Q: The target is the chromophore lyase CpcS/CpeS from Nostocales.

Target sequence: MSFLILISMTIVQTPASSSNSFPQNWQGTWSGTMFNSPVQGRSQTVPMTLRIQPISNNPMRYSWQITYGTGAKKLVRNYELVAKDQGASHFVIDEKDGTLIDAWWVGDRLYSQFRVKNRLLNTQYERQSNRLHYELVTYQSVSSAQGENEQQKVPFESYQLQVVQSAELSLAK

Starting minibinder: MKELKEKYEKGREEFRKKEEPTEEELEEAKEELFDFNDEILLLWISKDHGKYIISILELMDVVEEFWRDYNEKKRKWERRNR

This is the structural model for those sequences.
């Protein structure tokens, strides 16, 4: 007498717009104070808001709107976050002026790095609970120190930090 | 942007001419440099910053050189007035 084993598979389909993954679970308006801390000079502050929303009829794009200041003098950057077809970890920040900055989702953080002329810029964003950490660090792209280690004559370079921008943004309604 | 670069370069050159600046002259330069840092931040966060990013970085270079000049002369002043 042979036993037939019926394996019952229940297929649970999650809608593509589910809020349990990046970038969907980062949607909202995030507000706080941005601190601009140059190596030379004093720190300055400006109100900062980041608004992340899906773009209608385009599931691979989210608005990535950065606002500085408040009231009539506020300054708005209307960027977009674009998911690439082939990578769950590969995104692009589209600055909407021809500038396209690769961004990489690694370890629950979004990283980017790019060079403009003589500067290297690194950004990162990280959400923890109802706070979103933003950081941008600017270095000179020409080394300020260099040499070789003694073991295998491997050259090294060291770079000068110029400015750190950071913010701890809170989710608002 | 050309006007701001000329402003910063002029400020730096006038300060460089002061071989042994007084305490008042050092304070005046420091406040000028703070103002220049503030102006650069406003350009950096502006909606047009992407259009002018190269010019903004050139302004940062001039202001950083001016800060270096200031720090050197401030340290010399402190040694003279110990």
């Amino acid at each position: 007498m042979s036993f037939l084993i019926l394996i019952s598979m229940t297929i649970v389909q999650t809608p593509a717009s589910s809020s349990n993954s990046f970038p969907q679970n980062w949607q909202g308006t995030w507000s706080g104070t941005m601190f601009n801390s140059p190596v030379q000079g004093r720190s300055q502050t400006v109100p900062m808001t980041l608004r992340i929303q899906p773009i209608s009829n385009n599931p691979m794009r989210y608005s990535w709107q950065i606002t500085y200041g408040t009231g009539a003098k506020k300054l708005v950057r209307n960027y977009e976050l674009v998911a690439k077809d082939q990578g769950a970890s590969h995104f692009v920040i589209d600055e909407k002026d021809g500038t396209l900055i690769d961004a990489w989702w690694v370890g629950d953080r979004l990283y980017s790095q790019f060079r403009v002329k003589n500067r290297l810029l690194n950004t990162q964003y990280e959400r923890q609970s109802n706070r979103l950490h933003y950081e941008l660090v600017t270095y000179q792209s020409v080394s300020s120190a260099q040499g070789e280690n003694e073991q295998q004559k491997v050259p090294f370079e060291s770079y000068q930090l110029q400015v750190v921008q950071s913010a701890e943004l809170s989710l608002a309604k | 942007m050309k006007e701001l670069k000329e402003k910063y370069e002029k400020g730096r050159e006038e300060f460089r001419k002061k071989e042994e600046p007084t305490e008042e002259e050092l304070e005046e330069a420091k406040e000028e440099l703070f103002d220049f840092n503030d102006e650069i931040l406003l350009l950096w966060i502006s909606k047009d910053h992407g259009k002018y990013i190269i010019s903004i970085l050139e302004l940062m270079d001039v202001v950083e050189e001016f800060w270096r000049d200031y720090n050197e002369k401030k340290r010399k002043w402190e040694r003279r007035n110990r």

All structures and outcomes here are computed predictions, unverified by measurement.

Is the binder's D38->H variant a weaker or stronger partner for the target?

A: Apparently neither, by prediction, so the starting design remains the baseline. On helix 2, histidine takes over aspartate's hydrogen bond to target Q44.

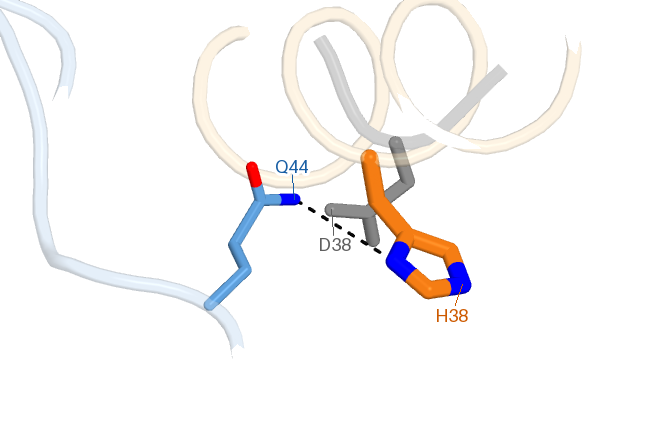
D38->H beside target Q44, with the old side chain gray, the new one orange and target residues blue. In every panel, a dashed line is a polar contact in that particular model; only those that persist from model to model count as bonds in the text.

Q: Does binding rise after I45->L?

A: Yes, it is predicted to rise, and this becomes the baseline. This helix 2 residue still rests against target V46 and Y68 but trades L75 for M34. Leucine branches farther from the backbone, which may suit both the helix and this hydrophobic patch.

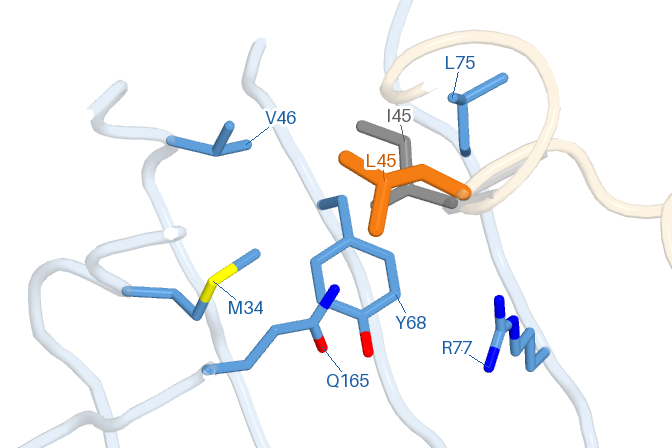
I45->L among target M34, V46, Y68 and L75.

Q: Good or bad for binding: E58->F?

A: Neither in the model, so the baseline stays. Helix 3 loses a salt bridge to target K117, and phenylalanine finds no lasting partner, suggesting that the bridge is dispensable.

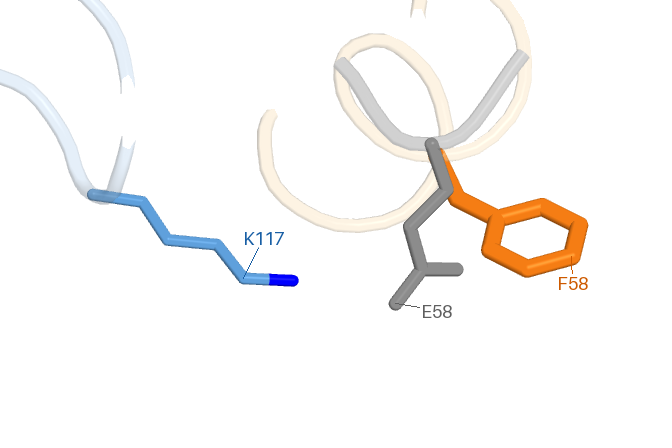
E58->F beside target K117.

Q: Up, down, or flat: binding after D38->A?

A: Flat, as computed, and D38 stays. Alanine only grazes target Q44, so aspartate's hydrogen bond there seems to contribute little.

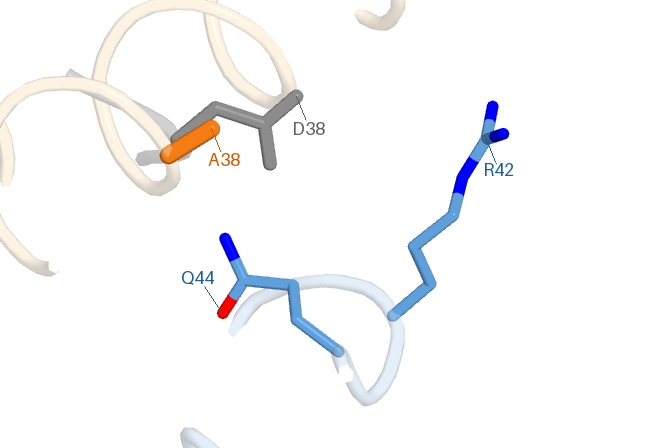
D38->A with target R42 and Q44.

Q: Do L41->H, I54->Q and E64->S together make a weaker or stronger partner?

A: Far weaker, the prediction suggests, so none is kept. In the baseline, binder L41 lies against target N36 and Q44, binder I54 touches target K117, and binder E64 hydrogen-bonds to target Q140 and Q162. The candidate cannot be placed reliably, so contacts cannot assign blame.

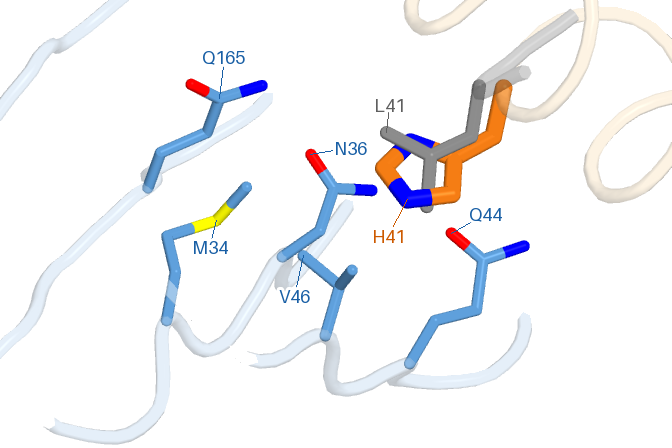
L41->H near target N36 and Q44.

Q: Does binding rise after D38->Q with S46->T?

A: Yes, predicted binding rises, and both enter the baseline. Binder Q38 only brushes target Q44. Farther along helix 2, threonine settles against target L75 and makes a backbone hydrogen bond to R77, where serine hardly reaches either. Binder D48 also gains a salt bridge to target R77. Threonine's extra methyl may help, but neither substitution is tested alone.

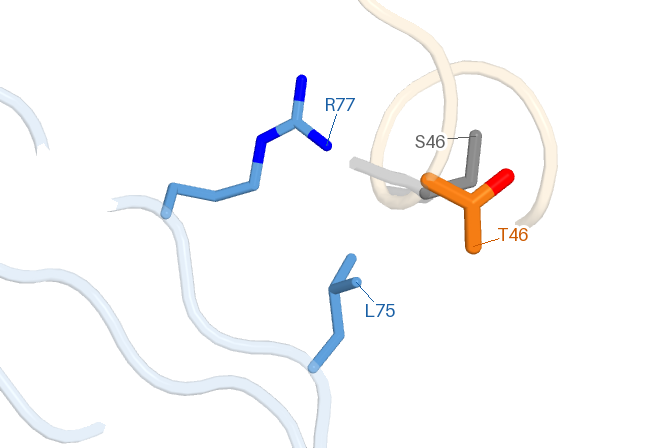
S46->T beside target L75 and R77.

Q: Good or bad for binding: L57->F?

A: Good, by prediction, and it carries forward. On helix 3, phenylalanine keeps leucine's contacts with target V116 and R119 and adds L121. The larger ring probably covers more nonpolar surface.

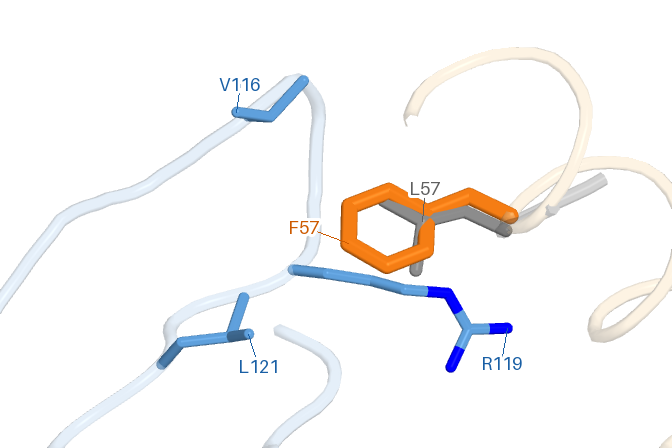
L57->F with target V116, R119 and L121.

Q: Up, down, or flat after G50->Y?

A: Modelled binding is flat, so glycine stays. Its backbone, on helix 3, hydrogen-bonds to target D97 and T99. Tyrosine keeps the T99 bond and leans against D97 instead, perhaps an even exchange.

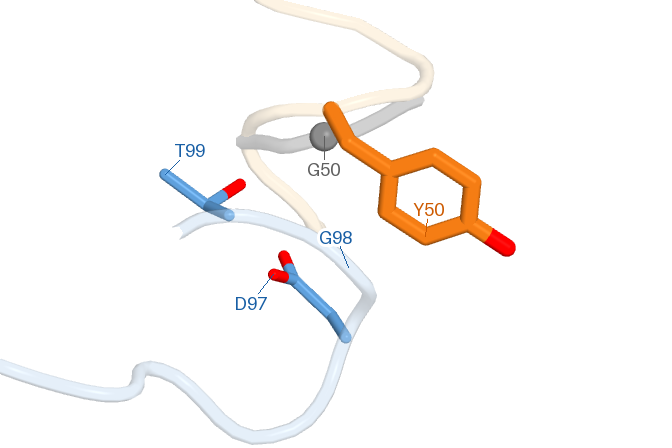
G50->Y beside target D97, G98 and T99.

Q: Is the candidate with Q38->N and L41->V weaker or stronger?

A: Much weaker in the model, and the baseline holds. No dependable pose emerges to show what replaces leucine's contacts with target N36 and Q44. Since position 38 tolerates several residues, the shorter, less helix-friendly valine is the likelier cause, though unproven.

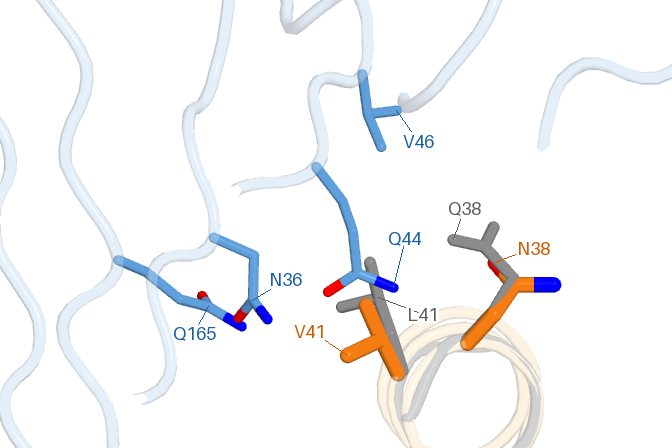
L41->V and Q38->N laid onto the earlier design's pose, near target N36 and Q44.

Q: Does binding rise after L45->K?

A: No, it is predicted to fall sharply, so leucine stays. Lysine still meets target V46 and Y68 and adds L75, but placing a charge in that hydrophobic patch is probably costly. The salt bridge from binder D48 to target R77 also disappears.

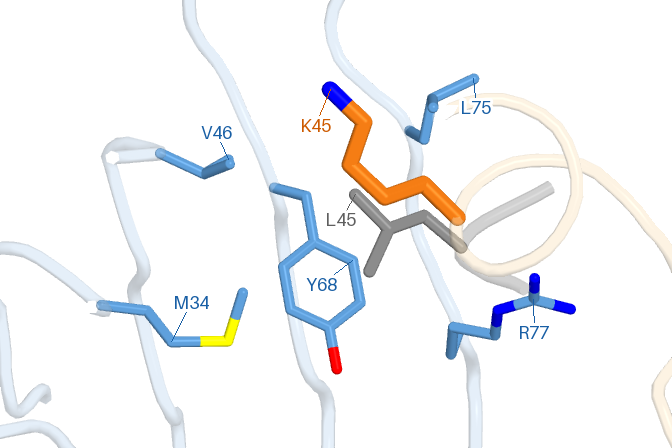
L45->K among target M34, V46, Y68 and L75.

Q: Good or bad for binding: I54->L, M60->I and E64->P?

A: Very bad, as computed, and all are dropped. In the baseline, these helix 3 positions touch target K117, R119 and Q162, while the candidate has no trustworthy placement. Proline may disrupt the helix, but its effect cannot be separated from the others.

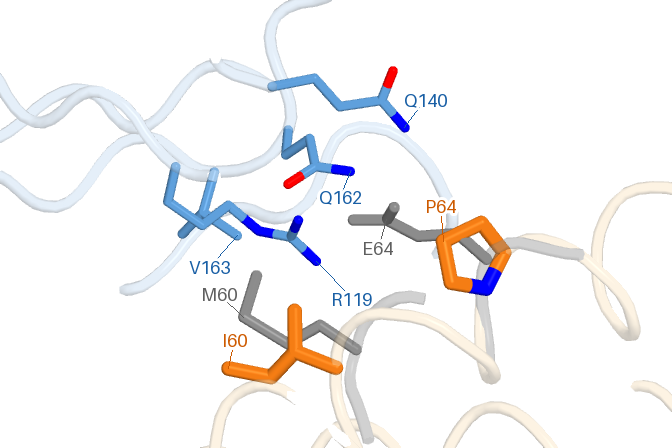
E64->P and M60->I with target R119, Q140 and Q162.

Q: Up, down, or flat: binding after F34->Y and T46->S?

A: Far down, by prediction, leaving the baseline unchanged. On helix 2, tyrosine covers target G41 and R42 as phenylalanine does. Serine largely lets go of target L75, and binder L45, K47 and D48 lose their bonds to target R77. That loosening may explain the fall, though tyrosine could contribute.

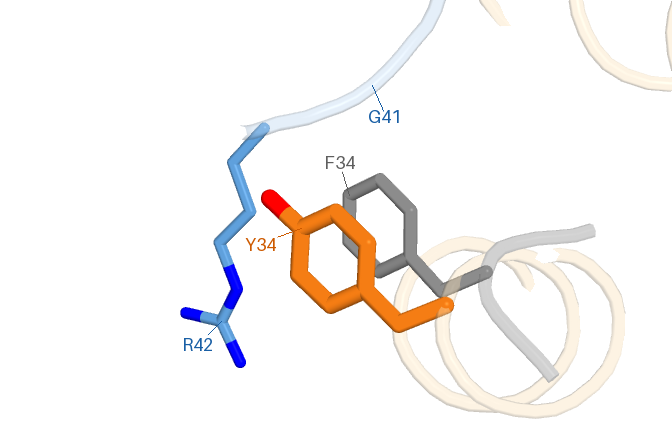
F34->Y beside target G41 and R42.

Q: Is the F57->E variant a weaker or stronger partner?

A: Far weaker, the model suggests, so F57 remains. Glutamate gains a salt bridge to target R119 and a hydrogen bond to the N118 backbone, but gives up V116 and L121. Those polar bonds apparently cannot replace the ring's hydrophobic packing.

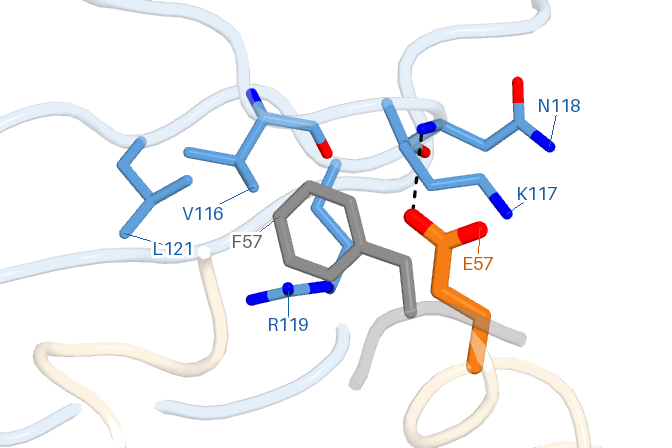
F57->E with target V116, N118, R119 and L121.

Q: Does binding rise after N37->Q, T46->E and E64->N?

A: Yes, computed binding rises, and all three join the baseline. Binder Q37 keeps the hydrogen bond to target Q40's backbone and adds one from its own backbone to target Q44. Binder E46 still lies against target L75, and its backbone bonds to R77. Binder N64 gives up the salt bridge to target R119 and hydrogen-bonds to Q162. No single substitution can take the credit.

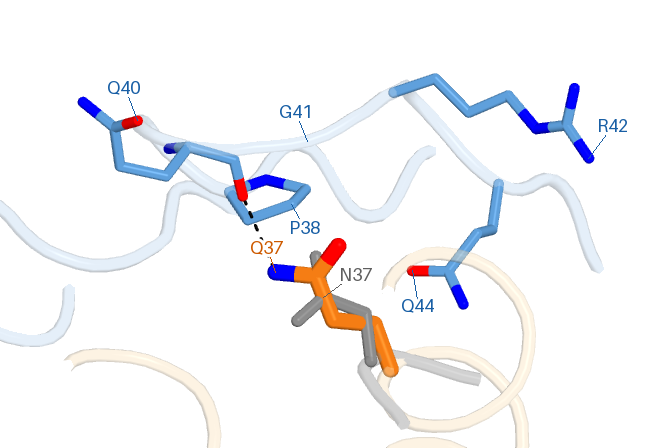
N37->Q near target P38, Q40 and Q44.

Q: Good or bad for binding: F34->Y, L41->E and D48->H?

A: Very bad in the prediction, so none carries forward. Positions 34 and 41 keep their partners, although glutamate brings a charge to leucine's place against target N36 and Q44. In the binder's loop, H48 makes a hydrogen bond to target R77 in place of a salt bridge. Either change in charge could hurt, and tyrosine is not ruled out.

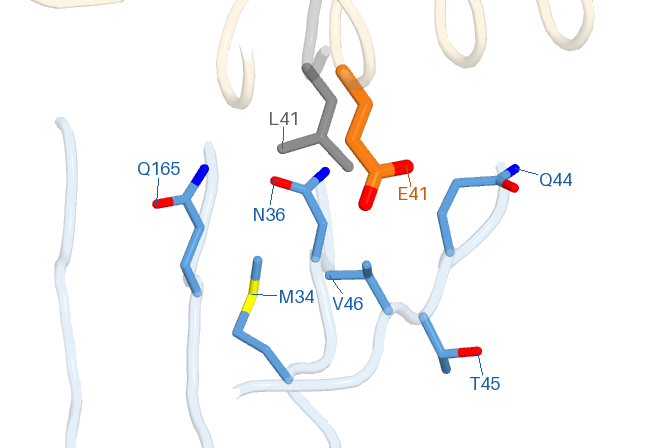
L41->E near target M34, N36 and Q44.

Q: Up, down, or flat after Q37->Y?

A: Expected binding is sharply down, so Q37 stays. Tyrosine rests on target P38 but loses the hydrogen bonds to Q40 and Q44. A slimmer amide seems to suit this helix 2 site better.

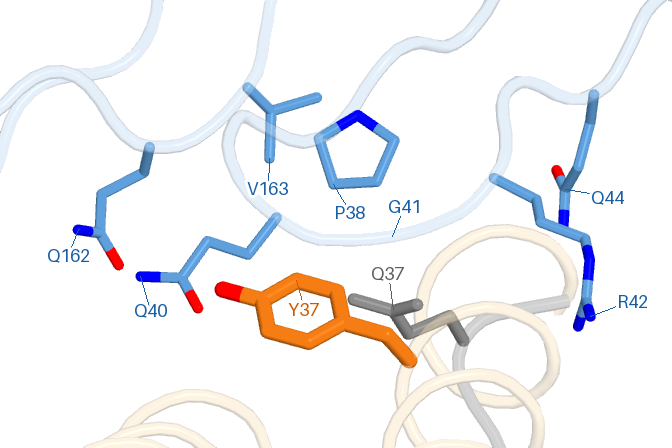
Q37->Y with target P38, Q40 and Q44.

Q: Is the F34->W variant weaker or stronger?

A: Apparently neither, as modelled, and F34 stays. Tryptophan keeps contact with target R42 but not G41, and binder E31 loses its salt bridge to target R42. The contacts do not explain why these losses cost so little.

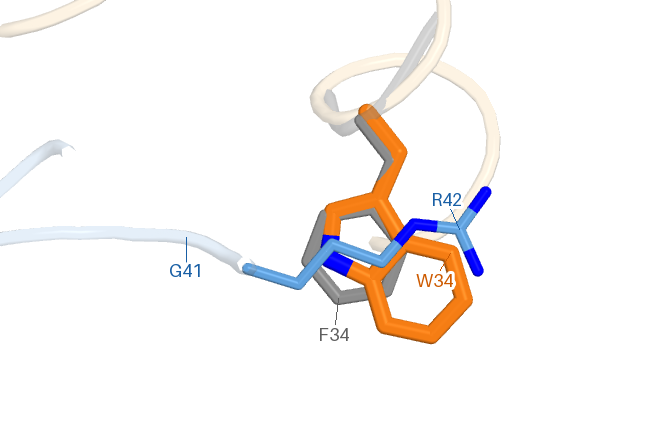
F34->W beside target G41 and R42.

Q: Which design is best overall?

A: The baseline carrying N37->Q, D38->Q, I45->L, S46->E, L57->F and E64->N relative to the start. It is predicted to bind far better than the starting design, with a confidently modelled interface.

Its sequence: MKELKEKYEKGREEFRKKEEPTEEELEEAKEELFDFQQEILLLWLEKDHGKYIISIFELMDVVNEFWRDYNEKKRKWERRNR

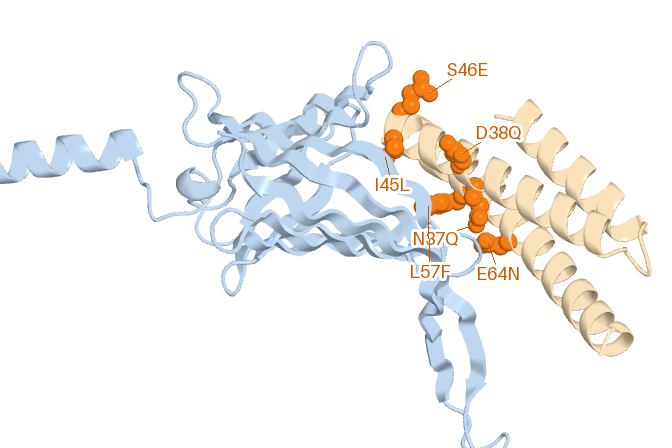
The whole final complex, with the target pale blue, the binder pale orange and side chains that differ from the start as orange spheres.

Q: What does this target want from a binder?

A: The predictions most clearly favor two hydrophobic anchors: leucine at binder position 45, against target M34, V46 and Y68, and phenylalanine at 57, against target V116 and R119. They also favor an amide at 37 that bonds to target Q40's backbone.

With less certainty, because the substitutions come in groups, they favor leucine at 41, threonine or glutamate at 46 to reach target L75, aspartate at 48 to pair with target R77, and asparagine at 64 near target Q162. Binder positions 38, 50 and 58 appear more forgiving.

They argue against lysine at 45, glutamate at 57 and tyrosine at 37, and more tentatively against tyrosine at 34 and proline at 64. Above all, they favor keeping charge off the two anchors, even when it offers a new salt bridge.